# A nanobody against a DUF2442 domain-containing protein

This site on the DUF2442 domain-containing protein from Thermoleophilia posed a problem of mixed chemistry. A binder had to cover proline, leucine and tyrosine surfaces while accommodating neighbouring acids and amides, which are costly to strip of water. All structures and outcomes described here were computed, not measured.

Target sequence: MLRVTEVETLDGHRLRVGFNDGVVRDVDCSFLLHGTLGEPLRDPDYFKQARVDEEARTVVWPNGLDPAPELLHGDNEPATPKRSRSTAIQA

Starting nanobody: QVQLQESGGGLVQPGGSLRLSCAASGSTSGILSTGWYRQDPGKGRELVALITPNGLTIYAGSVKGRFTISRDNAKNTVYLEMSSLKPEDTAVYYCNAIVARSRRIKLDFWGQGTQVTVSS

Co-folded model of the target and the binder:
């Protein structure tokens, strides 16, 4: 099962992400900067709070945004978020 | 479920101050962040301020230095202290909470909104 093992913030809205398959990838997180979960990432001090959560096995930010490892790895294209009566981000 | 109740809006002169409150009730243990958004008619809601469980605060550039967000964990209440208010701060202000329903599912909850009007 694919999981994130390491994360480092880079300049801009980019991350260096290490995975359990040995891949390391620099990810442009611009696709995450929307909705109530993603808007805070626009603040650099907030963006750099990214960490690997052992339970989620992926990158997590303080408000709970936790993109799927496959999304960060580049296996899947980002899906268009589904609309709901409350704003929710689909990862 | 989480219910959010805003209060503290009103009419104030330019340069004045207001304090908004957002009291959360219901299943509040899953709240991951609480914030304030504002909306002019016919426009989308914009983030004004947000506070996370670890106390990190974020502000829109237009309100930095004038607004302060804070949390009282004992009361499950988040405050927005607004000072040096300008006519362009006029909007409906909404409280938003992001709540974990499960590891993979996060949902937004919104208050009813409270009007802030800044005019002479």
């Amino acid at each position: 099962m694919l999981r994130v093992t390491e994360v480092e913030t880079l300049d801009g809205h980019r991350l260096r992400v290490g995975f359990n398959d040995g891949v390391v990838r620099d990810v442009d997180c611009s696709f995450l900067l929307h909705g109530t979960l993603g808007e805070p990432l626009r603040d650099p001090d907030y963006f750099k709070q990214a960490r690997v959560d052992e339970e989620a096995r992926t990158v997590v930010w303080p408000n709970g945004l936790d993109p799927a490892p496959e999304l960060l790895h580049g296996d899947n294209e980002p899906a268009t978020p589904k609309r709901s009566r409350s704003t929710a981000i689909q990862a | 479920q989480v219910q959010l109740q805003e209060s503290g809006g009103g009419l104030v002169q330019p340069g004045g101050s207001l304090r908004l409150s957002c009291a959360a009730s219901g299943s509040t243990s899953g709240i991951l962040s609480t914030g304030w958004y504002r909306q002019d008619p016919g426009k989308g809601r914009e983030l004004v301020a947000l506070i996370t469980p670890n106390g990190l605060t974020i502000y829109a550039g237009s309100v930095k230095g004038r607004f302060t967000i804070s949390r009282d964990n004992a009361k499950n209440t988040v405050y927005l202290e607004m000072s040096s208010l300008k006519p362009e701060d006029t909007a409906v202000y909404y409280c938003n909470a992001i709540v974990a329903r499960s590891r993979r599912i996060k949902l937004d909850f919104w208050g009813q909104g409270t009007q802030v009007t800044v005019s002479s």

Numbering runs sequentially along each chain, without an antibody scheme. Initially, the nanobody's CDR2 lay against target P40, D43, Y46 and P62, and CDR1 touched target N63. CDR3 reached the target's loop residues T36, L37, E55, G64 and D66. Each candidate carried substitutions in the incumbent, the best nanobody so far, and was compared with it.

## The target loops and the CDR2 face

S33N/I98M/D108Q was predicted to bind worse than the starting design. Binder S33 had touched target N63, binder I98 had covered target T36 and L37, and binder D108 had hydrogen-bonded to that threonine. The candidate could not be placed reliably, so the fate of these contacts was unknown.

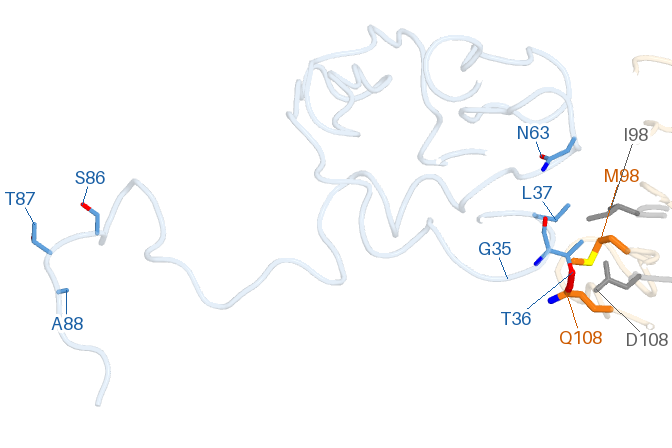
D108Q and I98M near target T36, L37 and N63, with old side chains gray, new ones orange and target residues blue. The close-ups each come from a single predicted structure, whose polar contacts are dashed; the description keeps to bonds found in a majority of the models.

L50I/T52V was predicted to bind better and became the incumbent. Binder I50 kept the contact with target P40, while binder V52 retained target P62 but left Y46. Valine replaces threonine's hydroxyl with a methyl, which may suit a nonpolar proline ring, although the two substitutions were not separated.

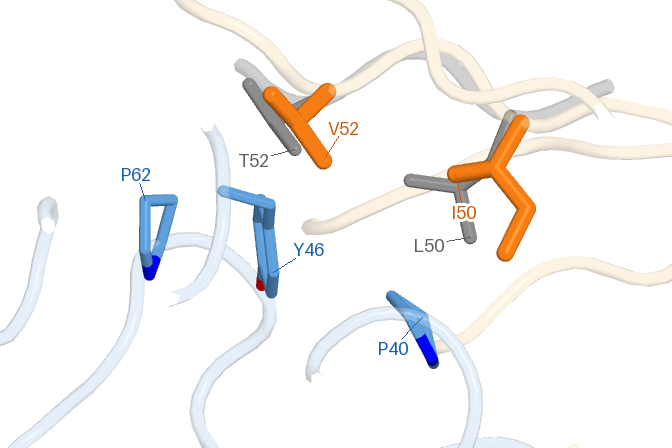
T52V and L50I beside target P40, Y46 and P62.

With L32R/I50L/I58M, the modelled interaction got stronger, and all three were carried forward. Each position kept its partners: R32 met target N63, L50 met target P40, and M58 met target D43 and Y46. Elsewhere, binder L47 and K106 picked up target P40 and L37 respectively, while binder R103 lost its packing against target E55. These small rearrangements did not clearly explain the gain.

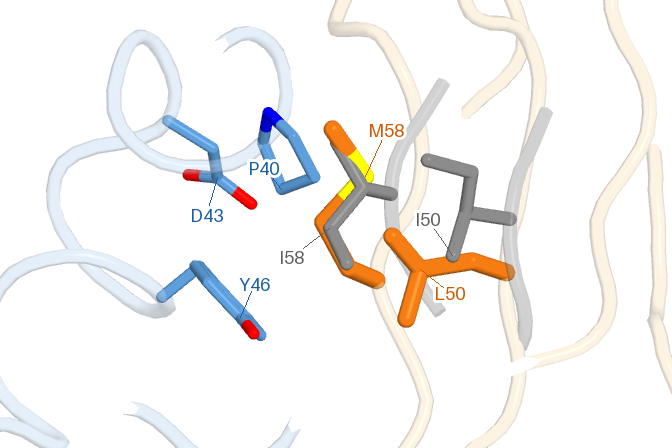
I58M and I50L with target P40, D43 and Y46.

V52M/M58E/K106Q scored far below the incumbent and gave no dependable binding mode. Binder K106 had formed a salt bridge with target D66 and a hydrogen bond to the backbone of target G64. Glutamine lacks the charge for that bridge, glutamate at binder position 58 might repel target D43, and methionine might crowd target P62.

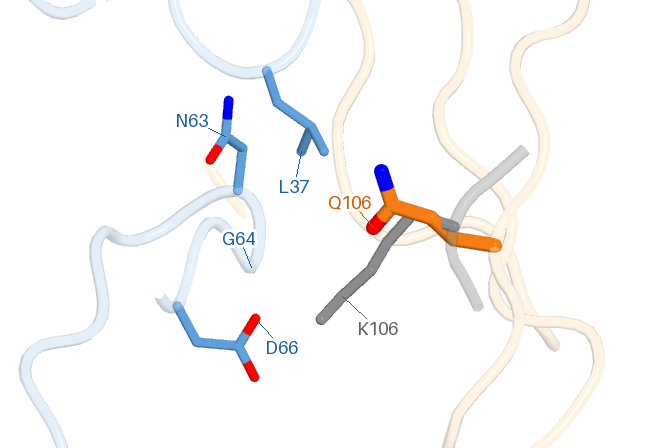
K106Q laid onto the earlier design's pose, near target L37, G64 and D66.

L50I/L56F/M58I was predicted to be beneficial and became the incumbent. Binder L56 had touched target Y46, Q49 and P62; in a shifted pose, F56 lay against the target's helical D45, Y46 and Q49. Binder I50 stayed on target P40, which binder L47 left, and binder I58 spanned target P40 and Y46. Binder V52 also reached target Y46, and binder N54 gained a hydrogen bond to target Q49. A broad aromatic ring plausibly fitted this helix well, but the gain belonged to the set.

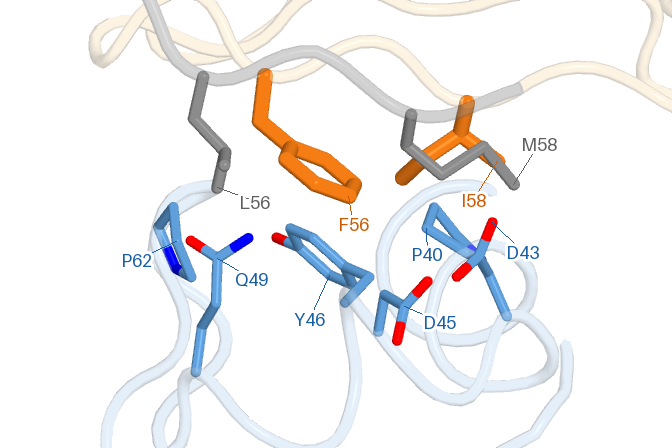
L56F and M58I among target P40, D45, Y46 and Q49.

## CDR3 polar contacts and the patch around target Y46

F56I/R103G/D108T made the modelled interaction much weaker. Binder I56 only grazed target Q49 and P62, binder G103 had no stable partner, and binder T108 touched target T36 without the aspartate's hydrogen bond. The pose moved, and the bond between binder N54 and target Q49 disappeared. New contacts, including a hydrogen bond from binder Y37 to the backbone of target T36, apparently did not compensate.

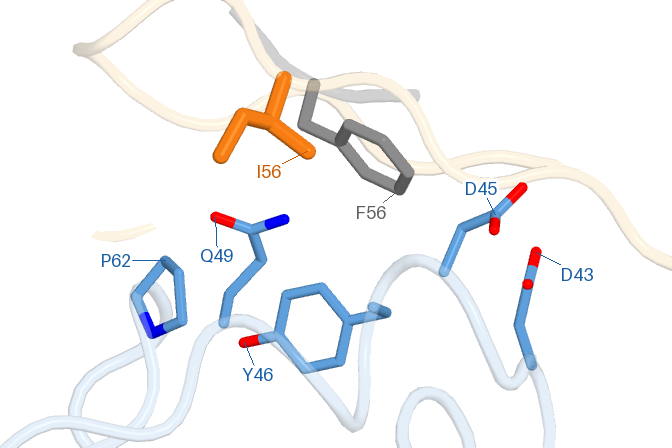
F56I near target D45, Y46, Q49 and P62.

N54Q/I98N/K106Y was predicted to be strongly deleterious, and its placement was uncertain. It lengthened the amide that had bonded to target Q49, put a polar group where isoleucine had covered target T36 and L37, and removed the charge facing target D66. Any of these could have contributed.

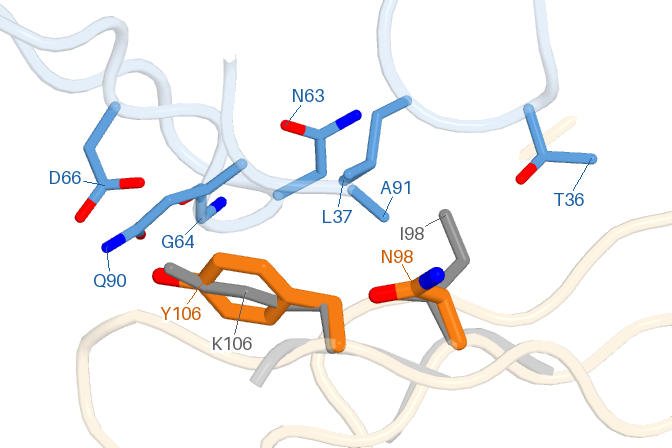
K106Y and I98N overlaid on the earlier design's pose, with target T36, L37, G64 and D66.

I50H/V52P/D108P scored far below the incumbent, with no trustworthy pose. The original side chains had engaged target P40, Y46, P62 and T36. Proline restricts the backbone and lacks an amide hydrogen, so the nanobody's local structure may have suffered, while histidine offered a more polar partner for target P40.

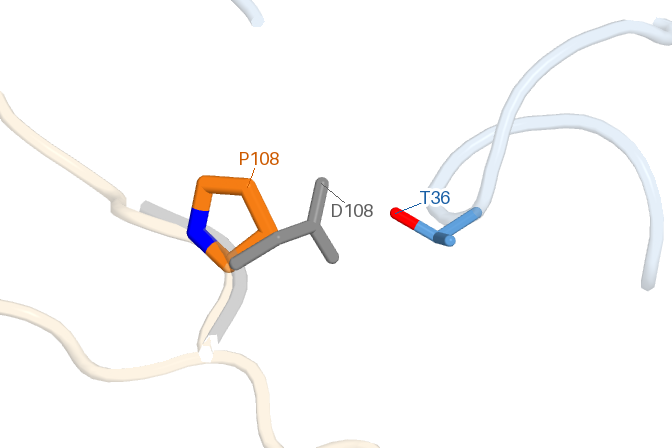
D108P placed on the earlier design's pose beside target T36.

R103V was predicted to be neutral, and the incumbent stayed. Arginine had rested against target A56, and valine touched both target E55 and A56. A long, positive side chain therefore seemed dispensable here, despite the nearby acid.

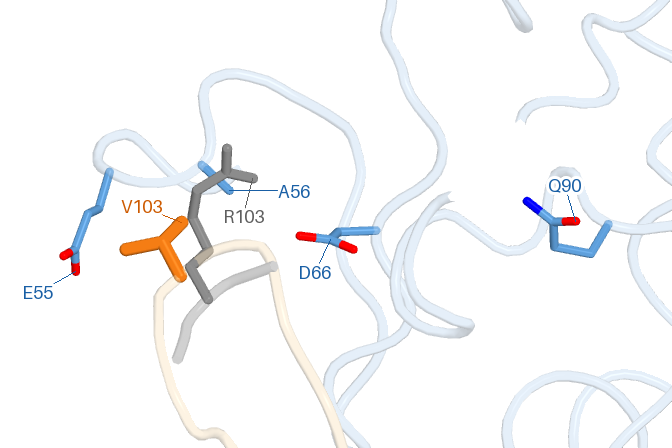
R103V beside target E55 and A56.

For N54D/F56L, the prediction was worse binding. Binder D54 lost the hydrogen bond to target Q49, and binder L56 kept target Y46 and Q49 but not D45. As the pose shifted, binder V52 left target Y46 and binder I58 left target P40. A new salt bridge from binder K64 to target D43 apparently could not offset the looser packing.

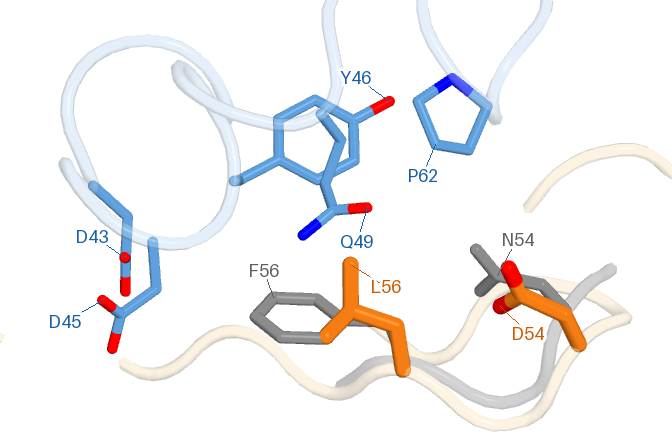
F56L and N54D with target D45, Y46, Q49 and P62.

S33L/I58Y/K106T was predicted to bind far worse, and no reliable complex emerged. Threonine could not reproduce lysine's salt bridge to target D66. The larger side chains may also have been hard to accommodate where serine had grazed target N63 and isoleucine had met target P40 and Y46.

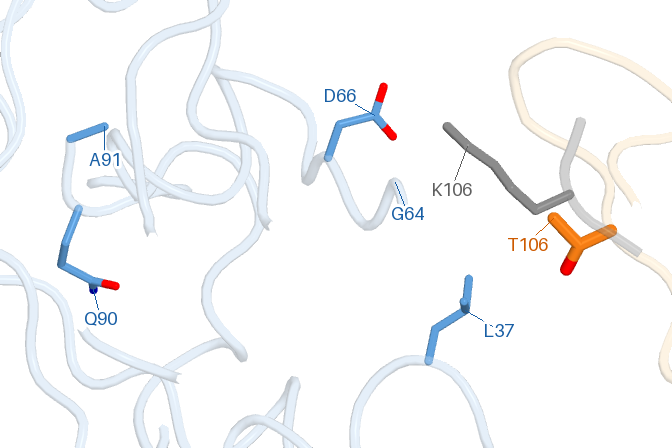
K106T near target L37, G64 and D66.

R103Y scored about level with the incumbent and was not retained. Tyrosine kept the contact with target A56 and added packing and a hydrogen bond to target E55. Such a bond may merely replace one to water, which would fit the tolerance already seen with valine.

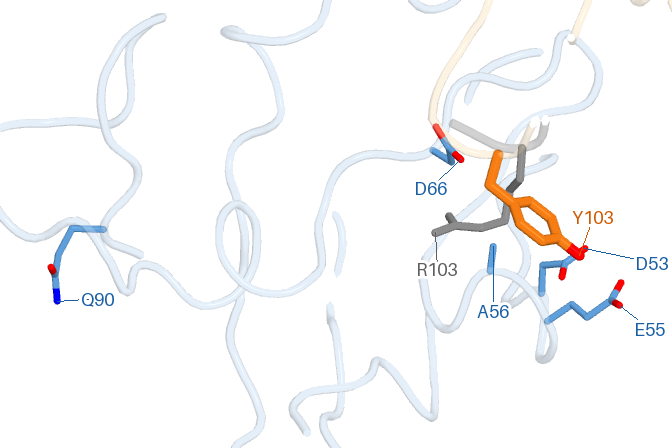
R103Y with target D53, E55 and A56.

## The acidic helical edge and CDR1

With I50V/F56E, the modelled interaction became much weaker. The shorter binder V50 no longer held target P40, although binder L47 made contact there. Binder E56 hydrogen-bonded to target Q49 but gave up the ring's packing against target D45 and Y46. Lost nonpolar coverage and an added negative charge near target D43 and D45 were both plausible causes.

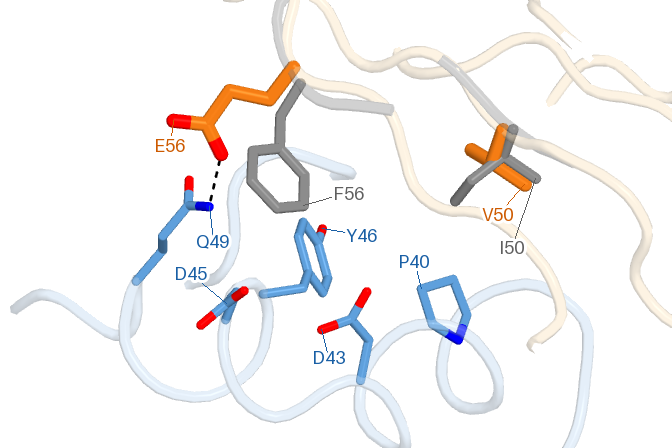
F56E and I50V among target P40, D43, D45, Y46 and Q49.

S33K was predicted to be strongly deleterious on its own. Serine had only brushed target N63, yet the lysine candidate had no dependable pose. The old contact did not explain so large an effect; the position may lack room for a long, charged side chain.

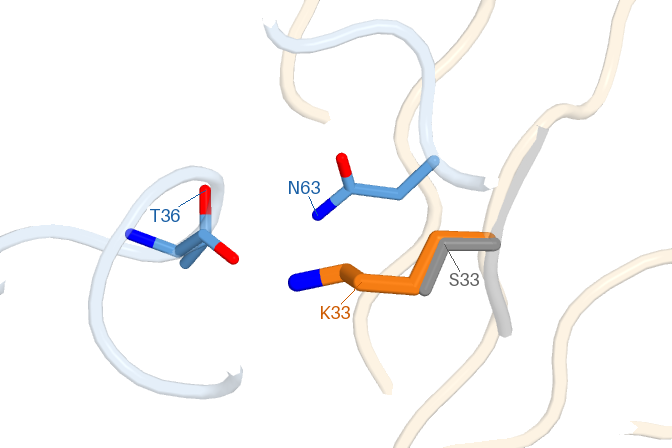
S33K superimposed on the earlier design's pose, near target T36 and N63.

R32N/F56H/R103K scored below the incumbent. Binder N32 added a hydrogen bond to the backbone of target N63. Binder H56 bonded to target D43 and Q49 while still lying against D45 and Y46, and binder K103 formed a salt bridge with target E55. However, the pose shifted, and binder K106 lost its bonds to target G64 and D66. The new polar contacts may have been worth less than those they displaced.

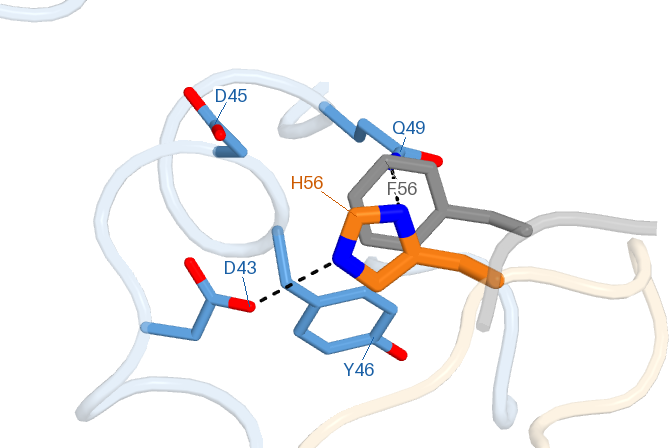
F56H beside target D43, D45, Y46 and Q49.

## The CDR2 turn near target P62

P53V/N54K/F56R was predicted to bind far worse and could not be positioned with confidence. It replaced a proline that grazed target P62, the amide bonded to target Q49 and the ring against target Y46. Adding positive charge near the target's acids was apparently no substitute for that fit.

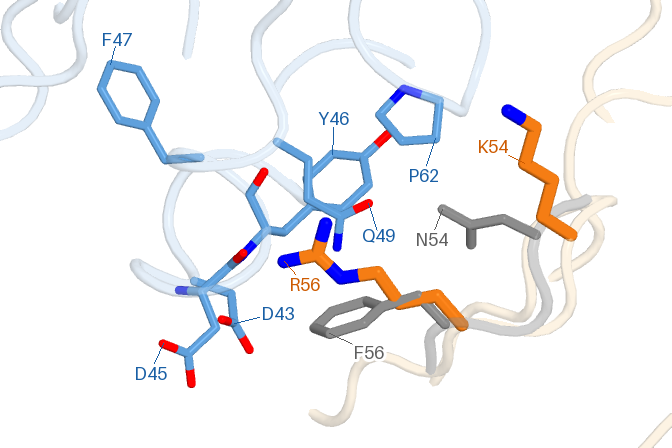
F56R and N54K laid onto the earlier design's pose, with target D43, D45, Y46, Q49 and P62.

P53S made the modelled interaction stronger and was kept. Serine, like proline, made only glancing contact with target P62, but the neighbouring binder N54 now packed against that residue. Releasing proline's backbone constraint may have let the turn settle closer.

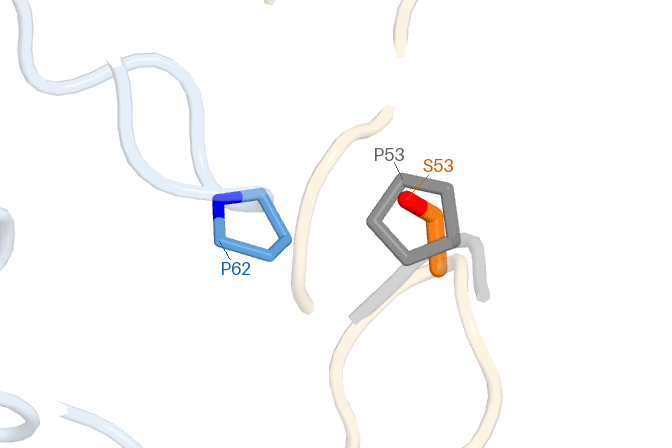
P53S next to target P62.

## The whole interface

The best design carried L32R/L50I/T52V/P53S/L56F. It was predicted to bind far better than the start, with a confidently modelled interface.

Final nanobody: QVQLQESGGGLVQPGGSLRLSCAASGSTSGIRSTGWYRQDPGKGRELVAIIVSNGFTIYAGSVKGRFTISRDNAKNTVYLEMSSLKPEDTAVYYCNAIVARSRRIKLDFWGQGTQVTVSS

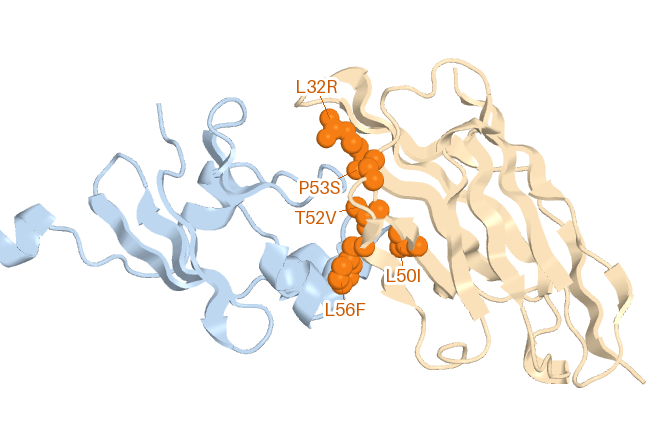
The final complex, with the target pale blue, the binder pale orange and side chains that differ from the start as orange spheres.

The predictions favored a nonpolar CDR2 face over target P40, Y46 and P62: branched aliphatic residues at binder positions 50, 52 and 58, and phenylalanine at 56. Beside it, they favored serine at binder position 53 and an asparagine at 54 bonded to target Q49. Candidates with smaller, polar or charged replacements for binder F56 all scored lower, though always alongside other substitutions.

On the target's loops, the favored designs kept binder K106 against target G64 and D66, and binder D108 bonded to target T36, with binder Y37, I98 and W110 packed around that threonine. The evidence for keeping binder I98, K106 and D108 likewise came from combined substitutions. Binder R32 rested on target N63, and binder position 103 tolerated arginine, valine or tyrosine. The predictions argued for keeping binder position 33 small, and against trading established packing or the lysine salt bridge for extra hydrogen bonds or charge.